User: A phenylalanine sits on one strand of a site on human Neuralized-like protein 4 (NEURL4). What does a 93-residue minibinder need to bind there?

Target: TLEFLENHGKNILLSNGNRTATRVASYNQGIVVINQPLVPQLLVQVRIDFLNRQWTSSLVLGVITCAPERLNFPASACALKRAAWLLRGRGVFHNGLKICEKFGPNLDTCPEGTILGLRLDSSGGLHLHVNGVDQGVAVPDVPQPCHALVDLYGQCEQVTIVNP

Starting binder: SDALRLLFEARRIIEEGGDPEEALKKAKEAFELFIKEGNLEFAAFTAVVIVELLKKLGKDPEEIKKWIEIAIELAEKAGNKLLVRIARKLEKE

Folding the sequences together gives this model.
């Protein structure tokens, strides 16, 4: 069963059998990682449960290619300088560098109830799904194994893993 | 949920330097709702917030001790080792 790993950002409290992550303080320290690596048949989906529009930026979604169980997470996902491929706003980032200005929808404007999904295709391409709709390949060749990552940043205060 | 909104409101009051009595009221309301929902982890975390507010307000040491014990008990029942450590540290301070 998909769960968030116990190794997570310092401001995260896990609940609901570790399927719900809540950022309970500040605006950062909210990185969570899915416990199983992505494989082509696996669609990892999270629902945005709670937003605070006080901040202008929202969650970051992506993958890490290093072992997550004992990794020391920085305050935000965008500070990951190794082994990270991230979707932030409309952009795609690799190890802290923007590699695509505009890929899909703006994550900073997704409302509560939005279901965001990540999966790998058979060629190692990373796909974003929004409310069940495949947005296409964000990253064409992600090294495996990799794990899905969500950073509950800024606006985003709670997400829950949902089954497809 | 309503419990989470109340907890976040209390947190914002604390972070913004607002009235700690208002924050305490909201935190206690959130605690009761988390208990009704069976959400032991958030009930334990909210109890920790309540202790911190009671200490800041200079409230009765016996009330503070009672809430520390509540936080420890709930954290242990939830099986959350980090929350147990946080709650037990409050006893030493």

Model: Every statement about binding here rests on computed structures and outcomes, not on experiments. The starting binder, our first running best, has no reliable predicted placement on the target.

User: What happens with binder mutations leucine 7 to phenylalanine and phenylalanine 45 to leucine?

Model: Predicted binding stays equally poor. With these changes in helices 1 and 3, the binder still finds no definite position, so there are no contacts to interpret.

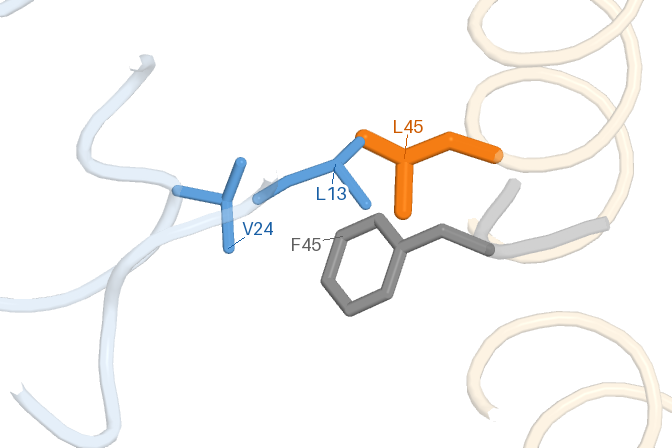
Phenylalanine 45 to leucine, with the old side chain gray, the new one orange, and target Leu13 and Val24 blue. Throughout, dashed lines are the polar contacts of just the one model drawn; the text counts only contacts that most of the models share.

User: And leucine 7 to phenylalanine with arginine 12 to tyrosine?

Model: The prediction is no better. Two new rings on helix 1, one replacing a positive charge, leave the placement uncertain.

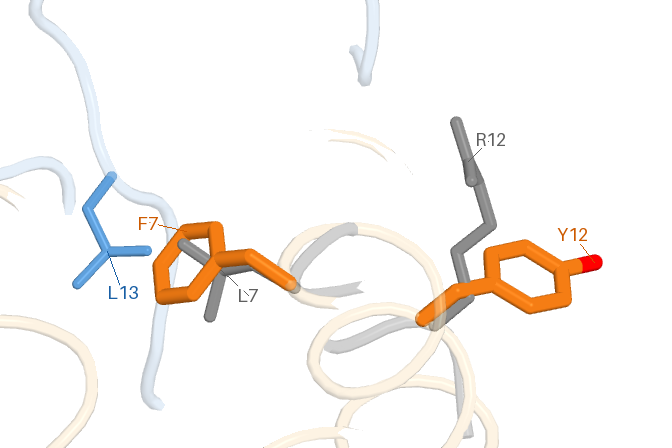
Arginine 12 to tyrosine and leucine 7 to phenylalanine with target Leu13, the old binder overlaid on the new pose.

User: What about leucine 7 to phenylalanine with glutamate 41 to threonine?

Model: Binding is expected to remain just as poor. This mutant removes a negative charge from helix 3, but no dependable interface appears.

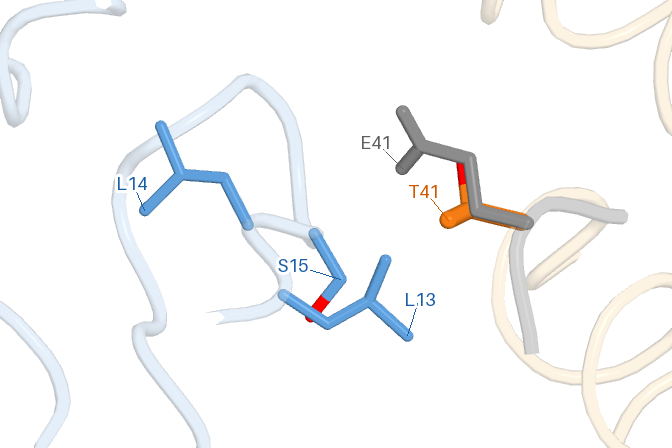
Glutamate 41 to threonine with target Leu13, Leu14 and Ser15.

User: Suppose leucine 7 to phenylalanine comes with phenylalanine 45 to tryptophan.

Model: Modelled binding is unchanged. The larger ring on helix 3 brings no clear docking, and the start remains the running best.

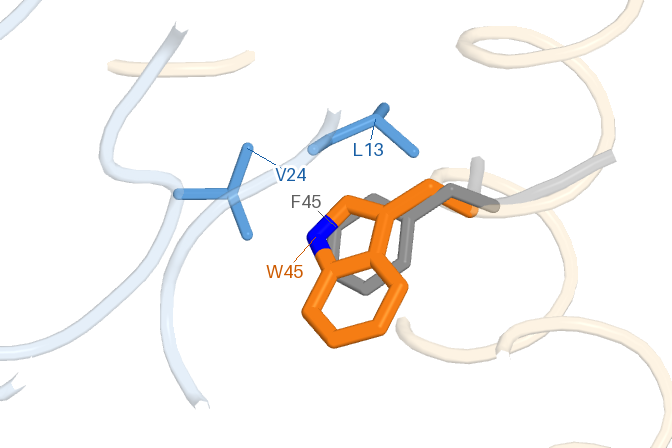
Phenylalanine 45 to tryptophan with target Leu13 and Val24.

User: How does leucine 7 to phenylalanine fare with valine 49 to leucine?

Model: The pair is predicted to strengthen binding and becomes the running best. The binder now has a defined pose, with its Phe7 against Val24 in a target loop, a natural nonpolar pairing. Leu49, in helix 3, makes no lasting target contact. It may act through the binder's own packing, but neither mutation is tested alone.

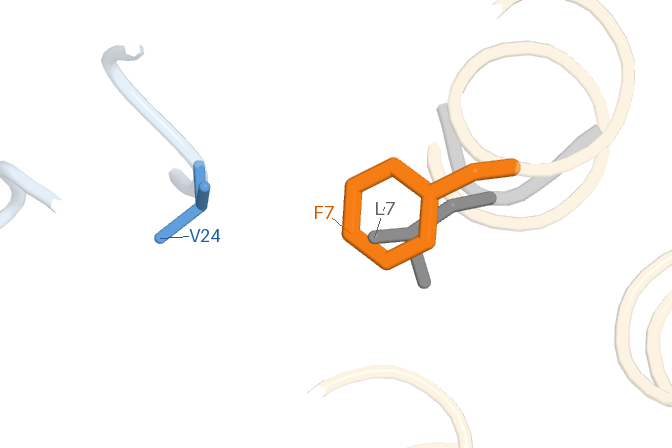
Leucine 7 to phenylalanine with target Val24.

User: From there, what do leucine 49 to methionine and leucine 82 to tryptophan do?

Model: They are predicted to strengthen binding greatly, and both carry forward. In helix 5, Leu82 only grazes target His8, whereas Trp82 rests on target Leu13, plausibly because its broad ring can reach that nonpolar side chain. Met49 stays off the interface.

Elsewhere, binder Phe42 leaves target Val24. Binder Arg11 now packs there and hydrogen-bonds to the backbone of target Arg23, despite bringing two positive charges close.

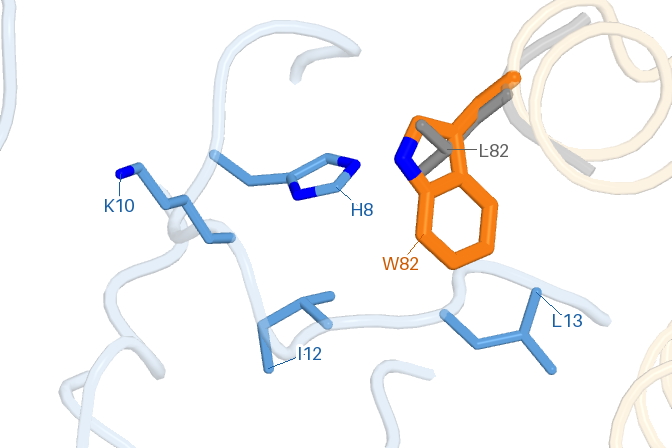
Leucine 82 to tryptophan with target His8, Lys10, Ile12 and Leu13.

User: What about methionine 49 to valine, tryptophan 82 to tyrosine and arginine 85 to glutamate?

Model: Predicted binding weakens slightly, so the running best stands. Tyr82 gives up target Leu13 and merely brushes Lys10 and Ile12, which may account for the dip. Binder positions 49 and 85 have no stable target contact before or after. Binder Arg11 moves its backbone hydrogen bond from target Arg23 to Val24, and binder Phe42 takes over the packing on that valine.

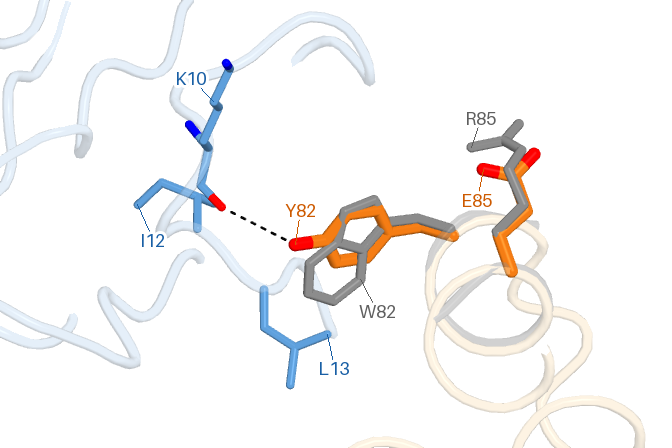
Tryptophan 82 to tyrosine and arginine 85 to glutamate with target Lys10, Ile12 and Leu13.

User: And glutamate 15 to phenylalanine, glutamate 41 to tryptophan and asparagine 80 to isoleucine?

Model: This mutant is predicted to weaken binding severely and is dropped. In the running best, Glu15 on helix 1 hydrogen-bonds to the backbone of target Ser26, Glu41 lies against target Ser15, and the loop residue Asn80 skims target Leu13 and Leu14. With all three made hydrophobic, no trustworthy pose remains. Bulky rings may fit these polar spots badly, though the blame cannot be divided.

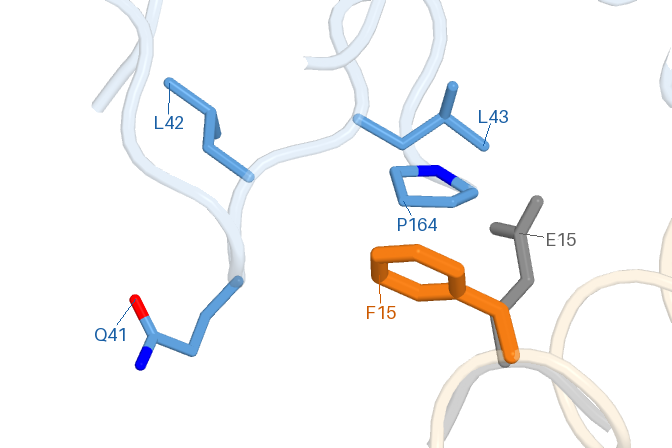
Glutamate 15 to phenylalanine with target Gln41, Leu42, Leu43 and Pro164, the old binder overlaid on the new pose.

User: What follows from glutamate 15 to leucine, methionine 49 to valine and tryptophan 82 to leucine?

Model: Binding is predicted to weaken, so none is kept. Leu15 cannot make the hydrogen bond to target Ser26 and instead meets Phe50 and Asn52. Binder position 82 trades target Leu13 for Asn11, while Val49 stays out of contact.

The whole pose shifts. Binder Arg11 and Arg12 gather on target Phe50, while Phe7, Phe8 and Arg11 lose target Val24, Glu157 and Arg23, respectively. The new packing apparently does not repay those losses.

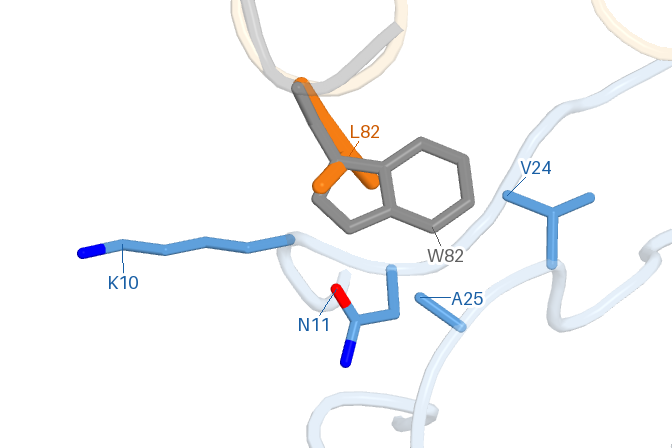
Tryptophan 82 to leucine with target Lys10, Asn11, Val24 and Ala25, the old binder overlaid on the new pose.

User: How about methionine 49 to valine, lysine 81 to glutamate and tryptophan 82 to leucine?

Model: These are also predicted to weaken binding, and the running best holds. Leu82 loses the tryptophan's contact with target Leu13, a possible cause, although binder Phe42 regains target Val24. Positions 49 and 81 do not engage the target, but the charge reversal on helix 5 could matter indirectly.

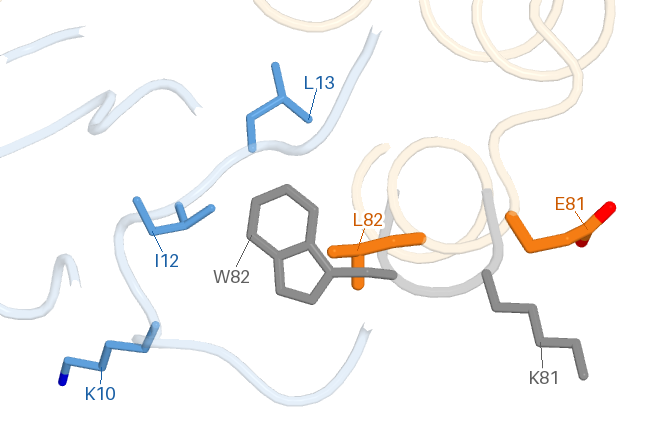
Tryptophan 82 to leucine and lysine 81 to glutamate with target Lys10, Ile12 and Leu13.

User: And leucine 4 to tyrosine, methionine 49 to valine and tryptophan 82 to leucine?

Model: Predicted binding strengthens slightly, making this the running best. On helix 1, Leu4 packs against target Phe50. Tyr4 keeps that contact, adds target Gln158 and hydrogen-bonds to target Ser15. Val49 remains uninvolved, and binder Phe42 returns to target Val24.

Those gains seem to outweigh losing both the Leu13 contact from binder position 82 and the bond from binder Glu15 to target Ser26. The previous two mutants share the changes at 49 and 82, which points to Tyr4 as the likely help.

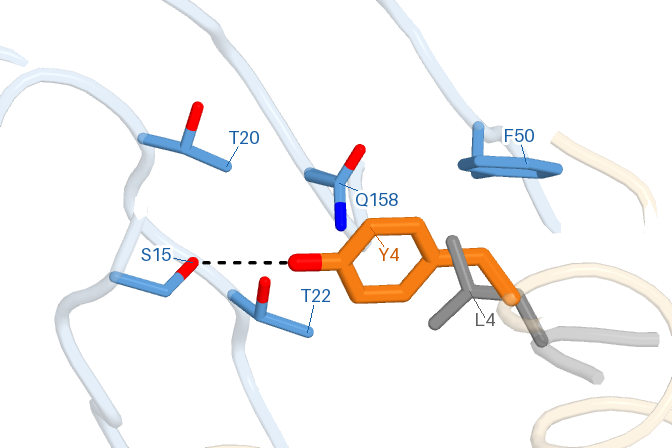
Leucine 4 to tyrosine with target Ser15, Thr20, Thr22, Phe50 and Gln158.

User: What do tyrosine 4 to leucine and glutamate 15 to glutamine do?

Model: They are predicted to weaken binding sharply and are not retained. Leu4 keeps only a faint touch on target Ser15. Gln15 leaves the edge of target Ser26 to lie against Phe50 and Asn52 and hydrogen-bond to the Leu51 backbone.

As the binder slides, its Phe8 exchanges target Thr22 and Glu157 for Gln158, and its Arg11 leaves target Arg23 for Phe50. Binder Arg12 gains a salt bridge with target Glu112, seemingly too little compensation.

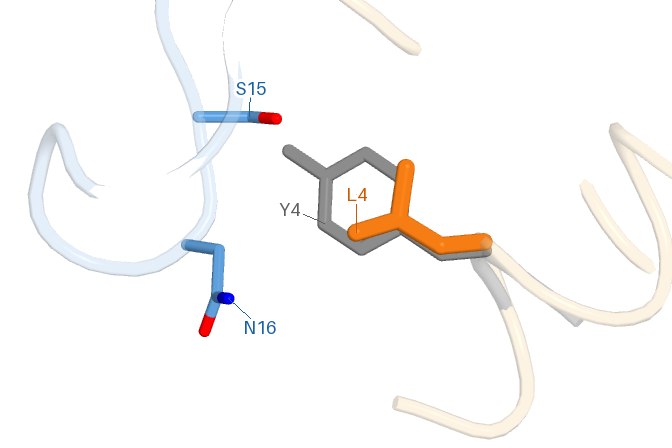
Tyrosine 4 to leucine with target Ser15 and Asn16, the old binder overlaid on the new pose.

User: What if tyrosine 4 to leucine comes with asparagine 39 to aspartate?

Model: Again, predicted binding weakens greatly, and Tyr4 stays. Leu4 lacks the bond to target Ser15 and hardly reaches Phe50 and Gln158. In a binder loop, Asp39 loses the asparagine's light contact with Ser15, which binder Phe42 also leaves. The backbone of target Ser26 now bonds to binder Glu15 instead of Arg11. Two setbacks sharing Leu4 suggest that the ring matters, though neither isolates it.

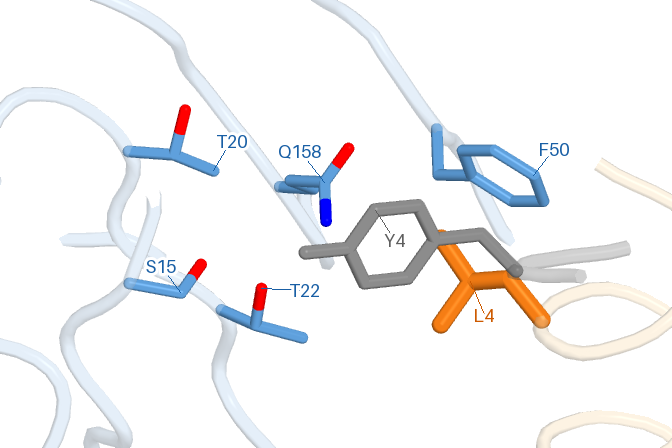
Tyrosine 4 to leucine with target Ser15, Thr20, Thr22, Phe50 and Gln158.

User: And glutamate 15 to tyrosine with arginine 85 to glutamate?

Model: Much weaker binding is predicted, leaving the running best in place. Tyr15 moves from the fringe of target Ser26 onto Asn52, while position 85 stays clear of the target. The pose shifts, pulling binder Tyr4 off target Phe50 and Gln158, and binder Phe8 off target Thr22. Mutants carrying Leu15 or Gln15 shift similarly, so Glu15 may help keep helix 1 aligned.

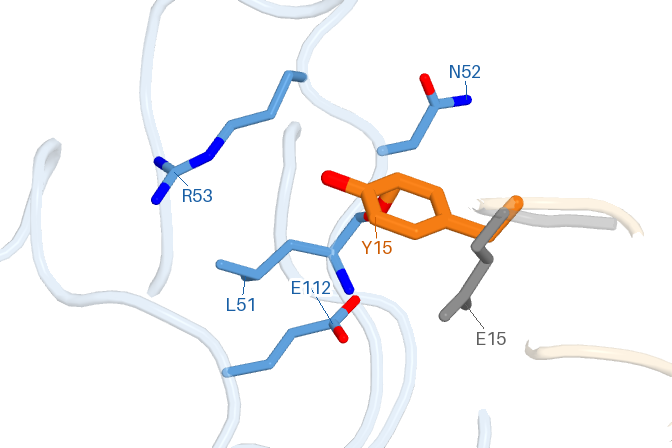
Glutamate 15 to tyrosine with target Leu51, Asn52, Arg53 and Glu112, the old binder overlaid on the new pose.

User: What about tyrosine 4 to phenylalanine, leucine 82 to tryptophan and isoleucine 86 to leucine?

Model: Together they are predicted to strengthen binding greatly, giving a new running best. Phe4 loses the hydrogen bond to target Ser15 but still packs against Phe50 and Gln158, so the hydroxyl appears dispensable. Trp82 reaches target Leu13, which Leu82 does not. Position 86, in helix 5, has no persistent target contact either way. Having both rings in place plausibly explains the gain, but the three effects are not separated.

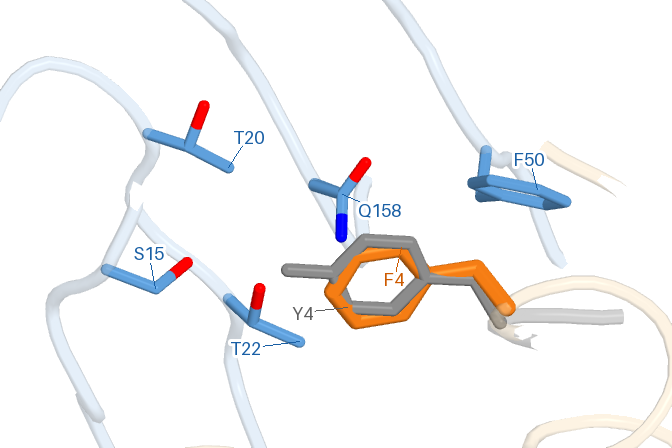
Tyrosine 4 to phenylalanine with target Ser15, Thr20, Thr22, Phe50 and Gln158.

User: How do glutamate 41 to asparagine and arginine 85 to glutamate fare?

Model: Predicted binding is about the same, and neither is adopted. Where Glu41 leans on target Ser15, Asn41 packs against Leu13 and hydrogen-bonds to the Leu14 backbone, perhaps an even trade. Binder position 85 again has no regular partner on the target.

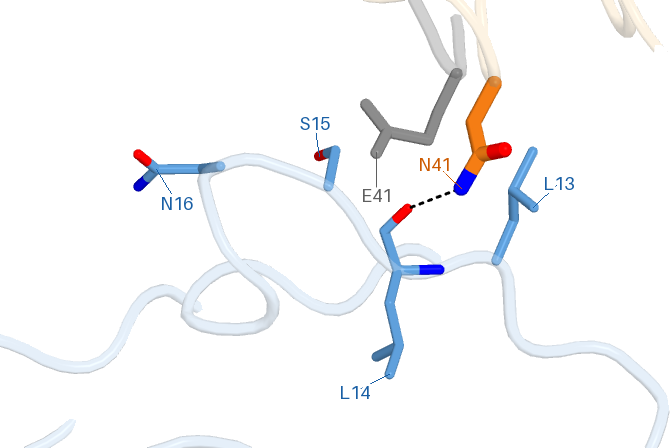
Glutamate 41 to asparagine with target Leu13, Leu14, Ser15 and Asn16.

User: Which design is best overall?

Model: It combines leucine 4 to phenylalanine, leucine 7 to phenylalanine, leucine 82 to tryptophan and isoleucine 86 to leucine. Its interface is confidently modelled, and its predicted binding is far stronger than the start's.

Best binder: SDAFRLFFEARRIIEEGGDPEEALKKAKEAFELFIKEGNLEFAAFTAVVIVELLKKLGKDPEEIKKWIEIAIELAEKAGNKWLVRLARKLEKE

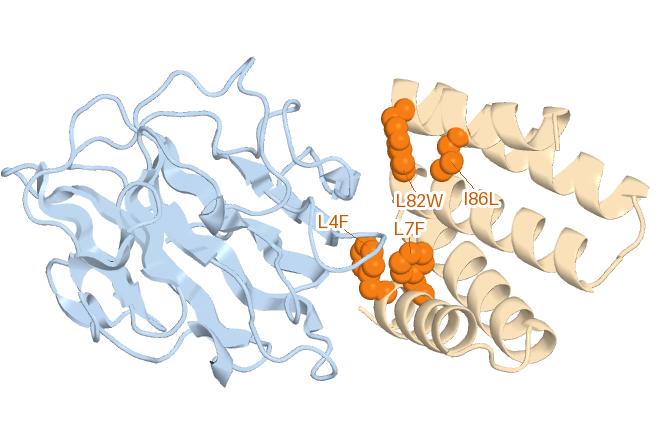
The whole complex, with the target pale blue, the binder pale orange, and side chains that differ from the start as orange spheres.

User: So what does this target want from a binder?

Model: The predictions favor aromatic rings laid across its strands. On helix 1, binder Phe4 covers target Phe50 and Gln158, and Phe8 covers target Thr22, Phe50 and Glu157. Target Leu13 gathers the binder's nonpolar Phe42, Phe45, Trp82 and Leu83, with the two phenylalanines also reaching target Val24.

They also favor positive charge beside target Glu157, which forms salt bridges with binder Arg11 and Arg12. Arg11 additionally hydrogen-bonds to the target backbone at Arg23 and Ser26. Binder position 41 accepts polar glutamate or asparagine.

The predictions argue against shrinking the side chains at binder positions 4 and 82, and against replacing Glu15, since every mutant that does so shifts or loses the pose. These cautions are inferences from combined mutations.